The most distinctive feature of this site was an arginine: a long, positively charged side chain on the edge of a largely greasy surface, inviting a binder to bring negative charge and hydrogen bonds. The target was the DUF3718 domain-containing protein from Silicimonas sp., and the binder was a nanobody. Every structure and every verdict on binding below came from computation, not from an experiment, so whether any of these designs really binds is unknown.

Target sequence: MKIETAALVAMSVLATDALAESPAQPLRGLFCASEAHLDAALIRYQAGENMAVILAQLNEFEQVCTLADRISYIVTAPIALGRAGSSGPFKYRAILVAVQVGANLRQIEPPVAVFFFREMPIENAAMET

Starting nanobody: EVQLLESGGGLVQPGGSLRLSCAASGRTFSINDMAWFRQAPGKERELVSEITRSGSTNYADSVKGRFTISRDNSKNTLYLQMNSLKPEDTAVYYCNALVNIGIRFLDYWGQGTLVTVSS

In silico complex, binder last:
Amino acid sequence: MKIETAALVAMSVLATDALAESPAQPLRGLFCASEAHLDAALIRYQAGENMAVILAQLNEFEQVCTLADRISYIVTAPIALGRAGSSGPFKYRAILVAVQVGANLRQIEPPVAVFFFREMPIENAAMET
Amino acid sequence: EVQLLESGGGLVQPGGSLRLSCAASGRTFSINDMAWFRQAPGKERELVSEITRSGSTNYADSVKGRFTISRDNSKNTLYLQMNSLKPEDTAVYYCNALVNIGIRFLDYWGQGTLVTVSS
Repeated sequence: MKIETAALVAMSVLATDALAESPAQPLRGLFCASEAHLDAALIRYQAGENMAVILAQLNEFEQVCTLADRISYIVTAPIALGRAGSSGPFKYRAILVAVQVGANLRQIEPPVAVFFFREMPIENAAMET
Repeated sequence: EVQLLESGGGLVQPGGSLRLSCAASGRTFSINDMAWFRQAPGKERELVSEITRSGSTNYADSVKGRFTISRDNSKNTLYLQMNSLKPEDTAVYYCNALVNIGIRFLDYWGQGTLVTVSS
């Protein structure tokens, strides 16, 4: 299964000329309600299982992960959570603040935490302490 | 599983007013984020106004000060009060609901109601 590469959400970092923020861009791909759910999906995905099958089983009783494709997610304040394993994708926690429906942004209220991954690291993401 | 039925469209002269209604059913209305969109002939559908489940509102610049979105959760109804109507407001107006199941978001659309502003 192919997951679209998401646009970068950058945080300002204090005190350097290199702190220009990138514009928020809509993200597509796998989003989960917790790191544990994201990890469960990634373990099976890295083992070669089809993502649609993984999601059907993870979501059997409650919608805990979704593959955002038609409706895109706008997140802020991404926090790097490390890699999934030694060579796996980069995990993040962020705050979902809006979705994009067609060309239009729709605000989410209240904002919610979402967990996702990228094959390439997001520059300027805050590190988990 | 959300059903949306618009009403209140029609023909009105420039400077006139109309009030659109959208009756919603199928899910608890108070947890939906609602919006009005419009589509003029040959143009893409555009957001006119939105109102979140908490009552926060947003308007397209072209309608600010003339249009007012509101909701009545007890009647499961979304409204758009349109004042000082202009010929460029002529469009099919669509009711939209944005709902979520956990972190999954879905949108639903009504059939549309035609508003014609012409002398």

Residues were numbered sequentially along each chain, not by an antibody scheme. The arginine was target R106. In the starting model, binder E50 formed a salt bridge with it, binder N96 hydrogen-bonded to it, and the backbone of binder D33 did the same. Nearby, binder T52, S54 and S56 in CDR2 hydrogen-bonded to target E109. CDR3 covered the greasy part: binder I103 sat against target F31, C32, A33 and T66, while binder F105 lay among target I71, Y73, L96, V99 and I108. Binder D107 paired with target R70.

## L106V

The first variant carried L106V, near the end of CDR3, and it underperformed the starting design in silico. L106 had only grazed target I71, and the shorter valine did the same. Binder I103 even picked up a contact with target C65. The contacts therefore did not explain the drop, and L106 stayed.

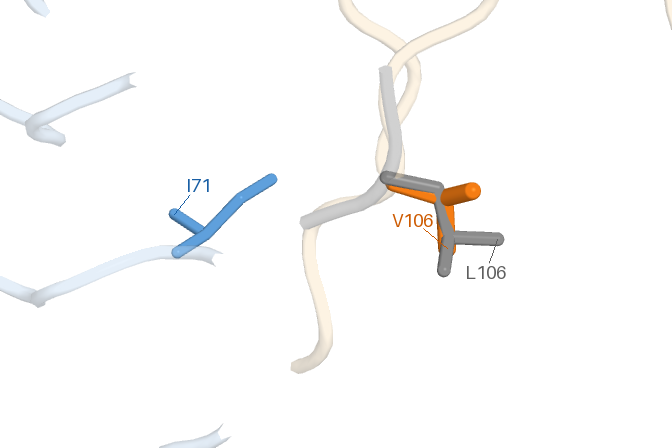
Close-up of L106V in CDR3, with the old side chain in gray, the new one in orange and target I71 in blue. The close-ups each come from a single predicted structure, whose polar contacts are dashed; the text follows the consensus of the predictions, so the two can differ.

## S54K with L98V

Two mutations came together here, S54K in CDR2 and L98V in CDR3, and the pair was less likely to bind than the starting design, by the model. S54 had hydrogen-bonded to target E109; K54 held no steady contact with the target, despite a charge opposite to that of E109. Binder T52 lost its hydrogen bond to E109 as well. At position 98, the smaller valine kept its contact with target R106 but lost the one with V99. Loss of polar contacts at E109 may have contributed, but the two mutations could not be separated. Neither was kept.

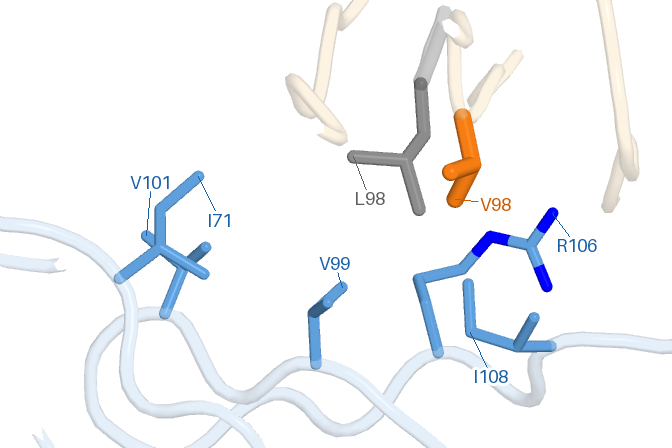
Close-up of L98V, with target I71, V99, V101, R106 and I108 drawn.

## R53L

R53L, in CDR2, outperformed the starting design in silico and became the best design so far. Neither the arginine nor the leucine did more than brush target E109. The clearer changes were next door in CDR1: binder N32 now rested against target I108 and its side chain hydrogen-bonded to the backbone of E109, while binder D33 formed a salt bridge with target R106. The original arginine had made no salt bridge with E109, so its charge was probably earning little there. Why leucine helped the neighbors settle was not clear from the contacts.

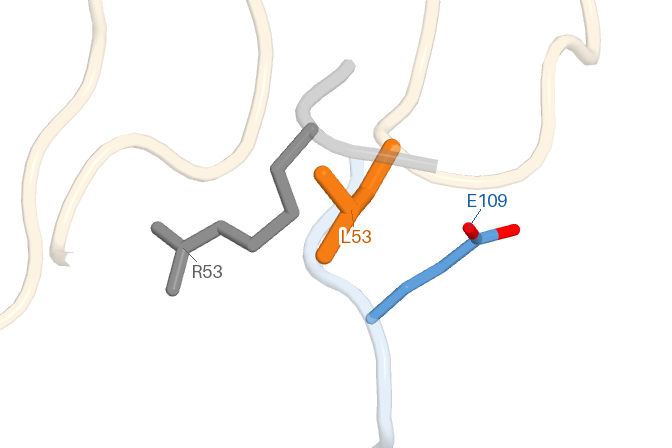
Close-up of R53L in CDR2, with target E109 drawn.

## N32Y with D33Q

The next variant changed both of those CDR1 residues, N32Y and D33Q, and was predicted to bind less well than the best design so far. Y32 kept no steady contact, so the packing on target I108 and the hydrogen bond to the backbone of E109 both went. Q33 hydrogen-bonded to the backbone of target Q107 instead of pairing with R106. Glutamine is polar but uncharged, so it could not replace the aspartate's salt bridge, a likely part of the loss. How much each mutation cost was left open, and N32 and D33 remained.

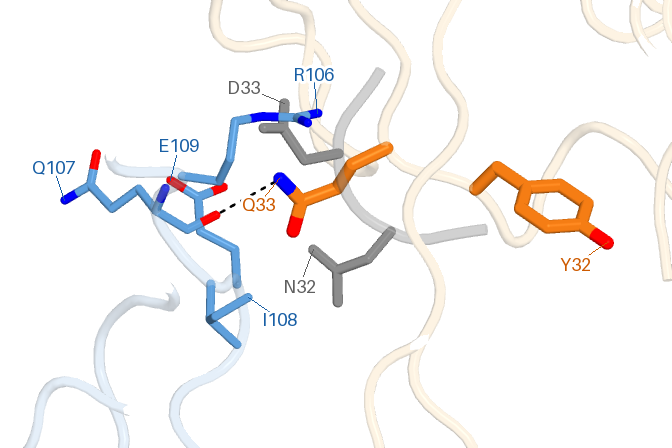
Close-up of N32Y and D33Q in CDR1, with target R106, Q107, I108 and E109 drawn.

## I101S with I103F

With I101S and I103F together in CDR3, the variant fell far behind the best design so far in the predictions. Position 101 only skimmed target Q63 before and after. I103 had been buried against target F31, C32, A33, V64, C65 and T66; F103 lost F31 and C65, gained V114, and kept its backbone hydrogen bond to Y73. The larger ring was perhaps a poorer fit for a pocket that had suited isoleucine, though I101S may have shared in the damage. Both isoleucines stayed.

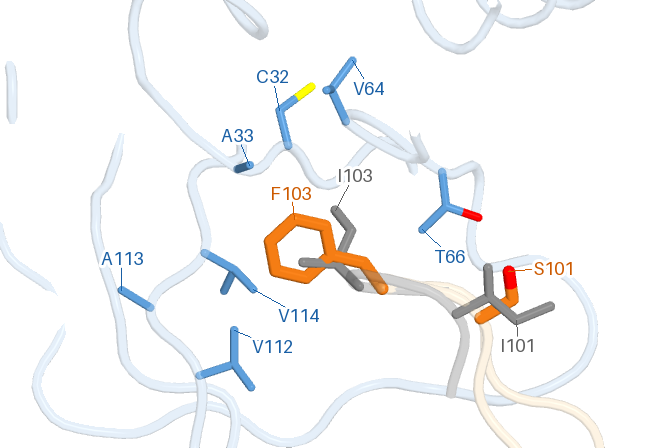
Close-up of I103F and I101S in CDR3, with target C32, A33, V64, T66, V112, A113 and V114 drawn.

## M34Y with I103Y

M34Y in CDR1 and I103Y in CDR3 were tried as a pair, and the result was much less likely to bind, by the model, than the best design so far. The binder could no longer be placed reliably, so the new contacts could not be read. M34 had only just reached target R106, whereas I103 had filled the greasy pocket around C32 and T66. Tyrosine would bring both bulk and a polar hydroxyl into that pocket, a plausible source of trouble, but M34Y could not be cleared. The best design so far was unchanged.

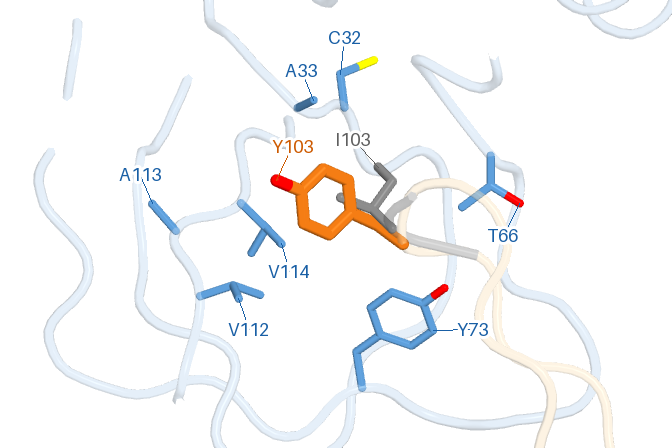
Close-up of I103Y in CDR3, with target C32, A33, T66, Y73, V112, A113 and V114 drawn.

## F105E

F105E, a single mutation in CDR3, underperformed the best design so far by a wide margin in silico. F105 had packed among target I71, Y73, L96, V99 and I108, and with glutamate the model gave no dependable placement. The likely reason is simple: a negative charge is poorly suited to a mostly greasy patch. F105 was retained.

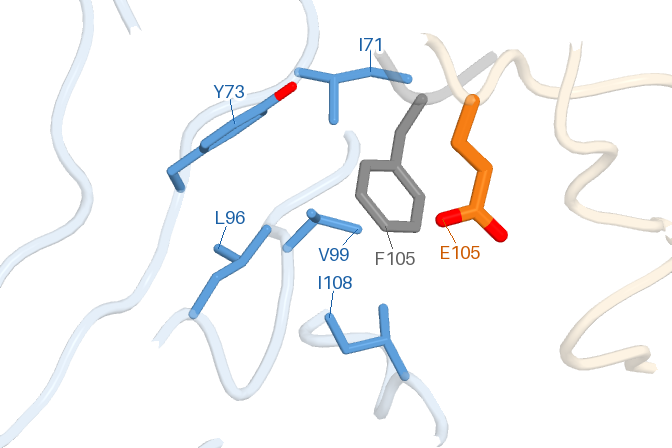
Close-up of F105E, the variant laid onto the earlier design's pose, with target I71, Y73, L96, V99 and I108 drawn.

## R104F with F105Y

This variant joined R104F to F105Y, and its predicted binding was far worse than that of the best design so far. R104 had lain against target Q63 and T66, beside the greasy patch covered by F105. Again the binder's position became too uncertain to compare contacts. The tyrosine kept an aromatic ring but added a polar hydroxyl, and the phenylalanine removed a charge, so either change could have done the harm. Neither was carried forward.

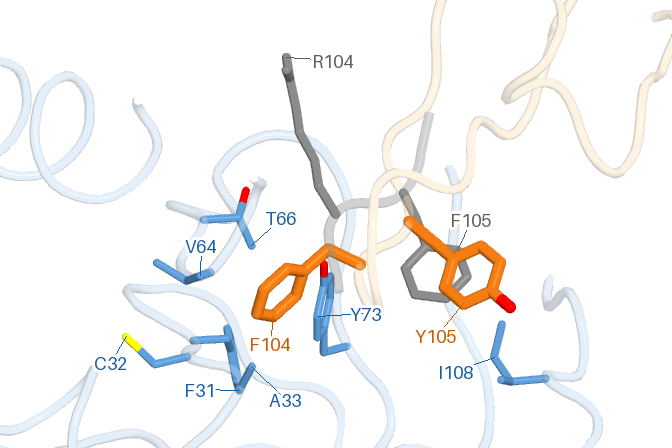
Close-up of R104F and F105Y in CDR3, with target F31, C32, A33, V64, T66, Y73 and I108 drawn.

## I101S with F105L

I101S returned, this time with F105L, and the model again judged the variant far less likely to bind than the best design so far. No trustworthy pose emerged. Leucine is greasy, as phenylalanine is, but lacks the flat aromatic ring that had lain among target Y73, L96 and V99; that loss may have mattered. Because I101S came along, the result could not be pinned on position 105 alone. The design kept I101 and F105.

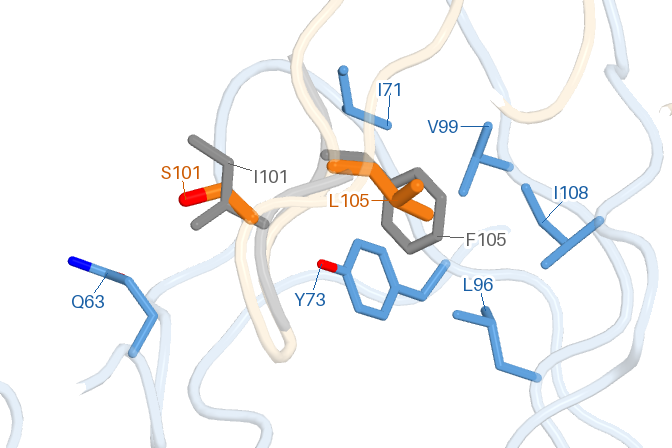
Close-up of F105L and I101S in CDR3, with target Q63, I71, Y73, L96, V99 and I108 drawn.

## R104L

Here R104L was tested alone, and it too fell far short of the best design so far in silico. The arginine's contacts with target Q63 and T66 had looked modest, yet without it the predicted placement became unreliable. Both of those target residues are polar, so a greasy leucine was probably a weaker match than a long, charged side chain. This isolated the cost of losing R104, which stayed.

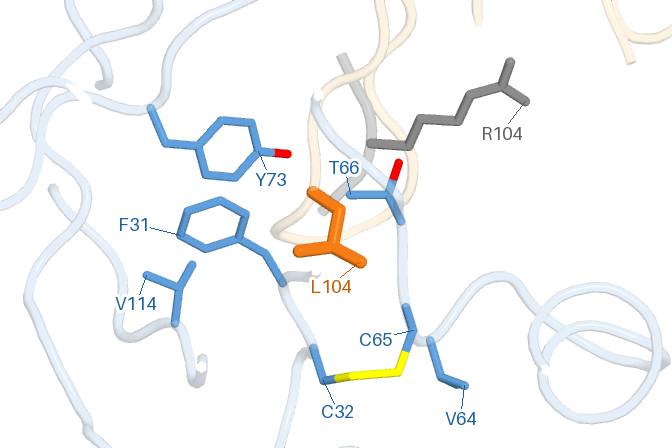
Close-up of R104L in CDR3, with target F31, C32, V64, C65, T66, Y73 and V114 drawn.

## D33Y

D33Y, alone in CDR1, was less likely to bind than the best design so far, by the model. The aspartate's salt bridge with target R106 gave way to tyrosine packing against the same residue. Binder E50 also lost its salt bridge with R106, although binder D107 gained one. Binder I103 let go of target V64 and C65 and touched V114. Tyrosine carries no negative charge to match the arginine, which probably weakened this corner. D33 was kept.

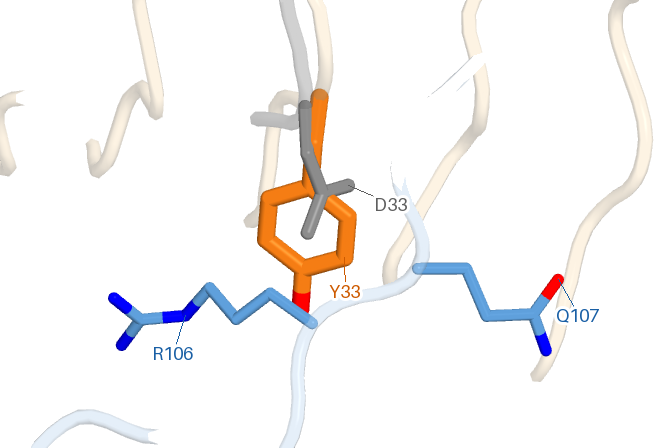
Close-up of D33Y in CDR1, with target R106 and Q107 drawn.

## T52I

The T52I variant, changed only in CDR2, underperformed the best design so far in silico. T52 had both packed against target E109 and hydrogen-bonded to it; I52 only packed. The backbone hydrogen bond from binder S54 to E109 disappeared too, while binder N32 gained one from its side chain to the backbone of target Q107. Isoleucine's side chain cannot hydrogen-bond, a likely reason for the poorer result beside a charged glutamate. T52 remained.

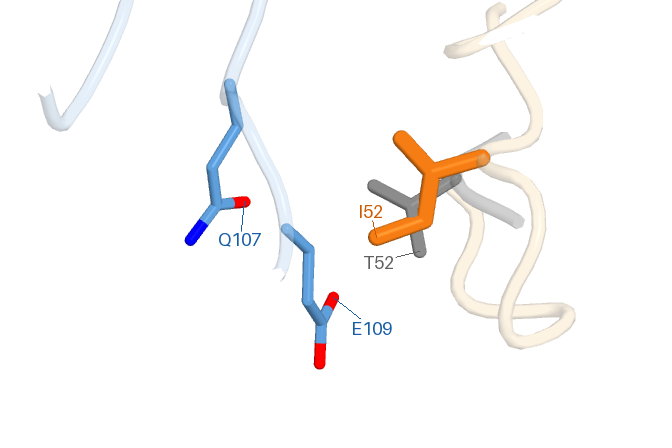
Close-up of T52I in CDR2, with target Q107 and E109 drawn.

## S54Y with L98V

S54Y in CDR2 and L98V in CDR3 were introduced together, and the pair outperformed the best design so far in silico, taking its place. Y54 gave up the serine's side-chain hydrogen bond to target E109 but kept the backbone one, and it packed on both E109 and P110. V98 still touched target V99 and R106. Binder L53 now packed on E109, and the backbone of binder F105 hydrogen-bonded to Y73. Tyrosine's larger aromatic surface probably suited the proline. L98V had fared worse beside S54K, which pointed toward position 54, but that earlier test also carried R53, so the credit stayed shared.

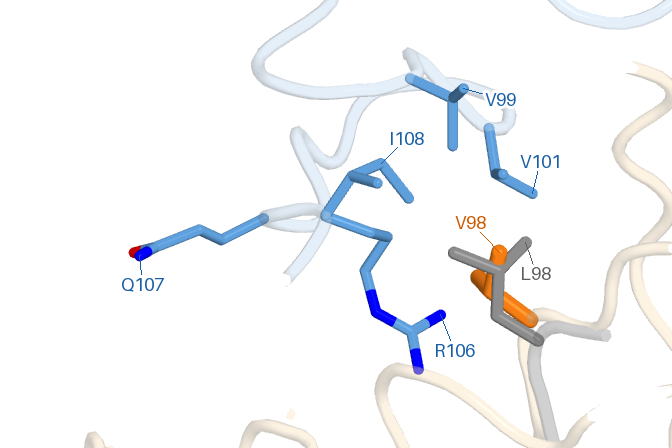
Close-up of L98V in CDR3, with target V99, V101, R106, Q107 and I108 drawn.

## Y54W with I101F

Y54W and I101F made up the next variant, which was predicted to bind less well than the best design so far. W54 preserved the tyrosine's contacts with target E109 and P110, including the backbone hydrogen bond. F101, however, only grazed target Q63, where I101 had packed. Binder I103 lost target A33 and gained V114, and binder F105 lost its packing on Y73. The visible losses lay in CDR3, perhaps because the bulkier F101 disturbed its neighbors, but the pair was never split. Y54 and I101 stayed.

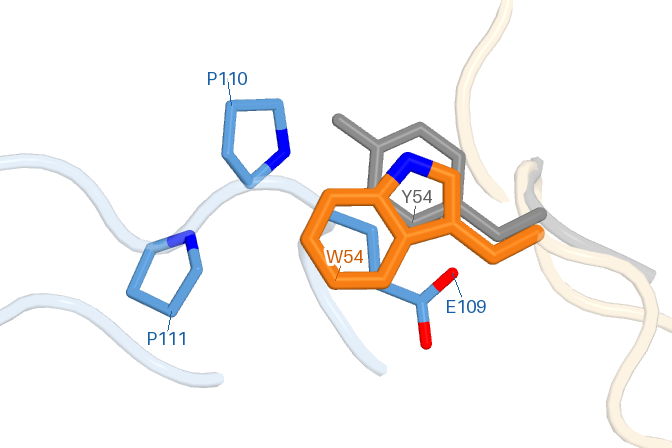
Close-up of Y54W in CDR2, with target E109, P110 and P111 drawn.

## L53R

L53R put the original arginine back into CDR2, and the variant was far less likely to bind, by the model, than the best design so far. L53 had packed on target E109; R53 made no steady contact. Binder N32 lost both its packing on I108 and its hydrogen bond to the backbone of E109, and binder D33 no longer packed on R106. As before, opposite charge alone did not secure a salt bridge with E109. Leucine was kept.

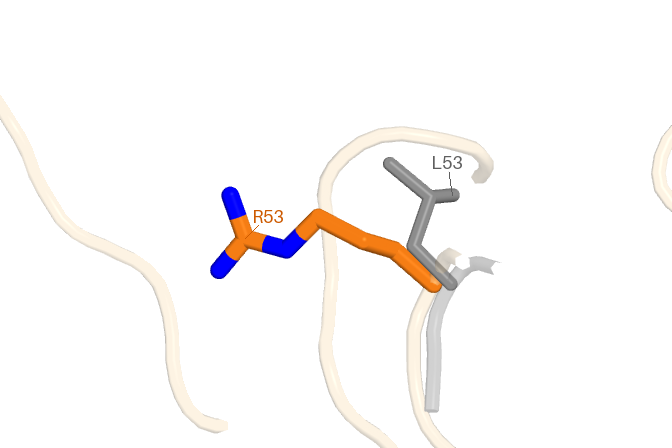
Close-up of L53R in CDR2, with the old binder laid onto the new pose and no target residue close enough to be drawn.

## The best design overall

The best design overall was the starting nanobody with R53L, S54Y and L98V, and it far outperformed the starting design in silico.

Best design: EVQLLESGGGLVQPGGSLRLSCAASGRTFSINDMAWFRQAPGKERELVSEITLYGSTNYADSVKGRFTISRDNSKNTLYLQMNSLKPEDTAVYYCNAVVNIGIRFLDYWGQGTLVTVSS

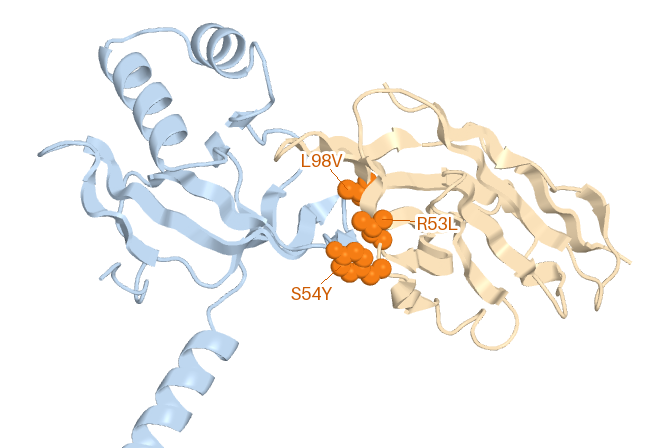
The whole final complex, with the target in pale blue, the binder in pale orange and the side chains that differ from the start as orange spheres.

## What this target wants from a binder

The predictions favored negative charge facing target R106. Binder D33 and E50 supplied it, and replacing D33 with tyrosine alone was costly. N96 added a hydrogen bond but was never varied.

Around target E109 and P110, they favored T52 for its hydrogen bond, leucine at 53, and probably an aromatic residue at 54. Arginine at 53 lost out in both comparisons, and lysine at 54 found no steady partner, so positive charge aimed at E109 was a poor bet here. N32 appeared useful, though it was changed only alongside D33.

In CDR3, F105 belonged in the greasy patch: glutamate there was clearly unfavorable, while leucine and tyrosine failed only in company with other mutations. R104 mattered in its own right. Isoleucine at 103 looked best for its pocket, with the larger aromatics doing badly, again only in pairs. I101 was never tested alone, valine at 98 was acceptable in the best design, and L106 was better left as leucine for reasons the contacts did not show.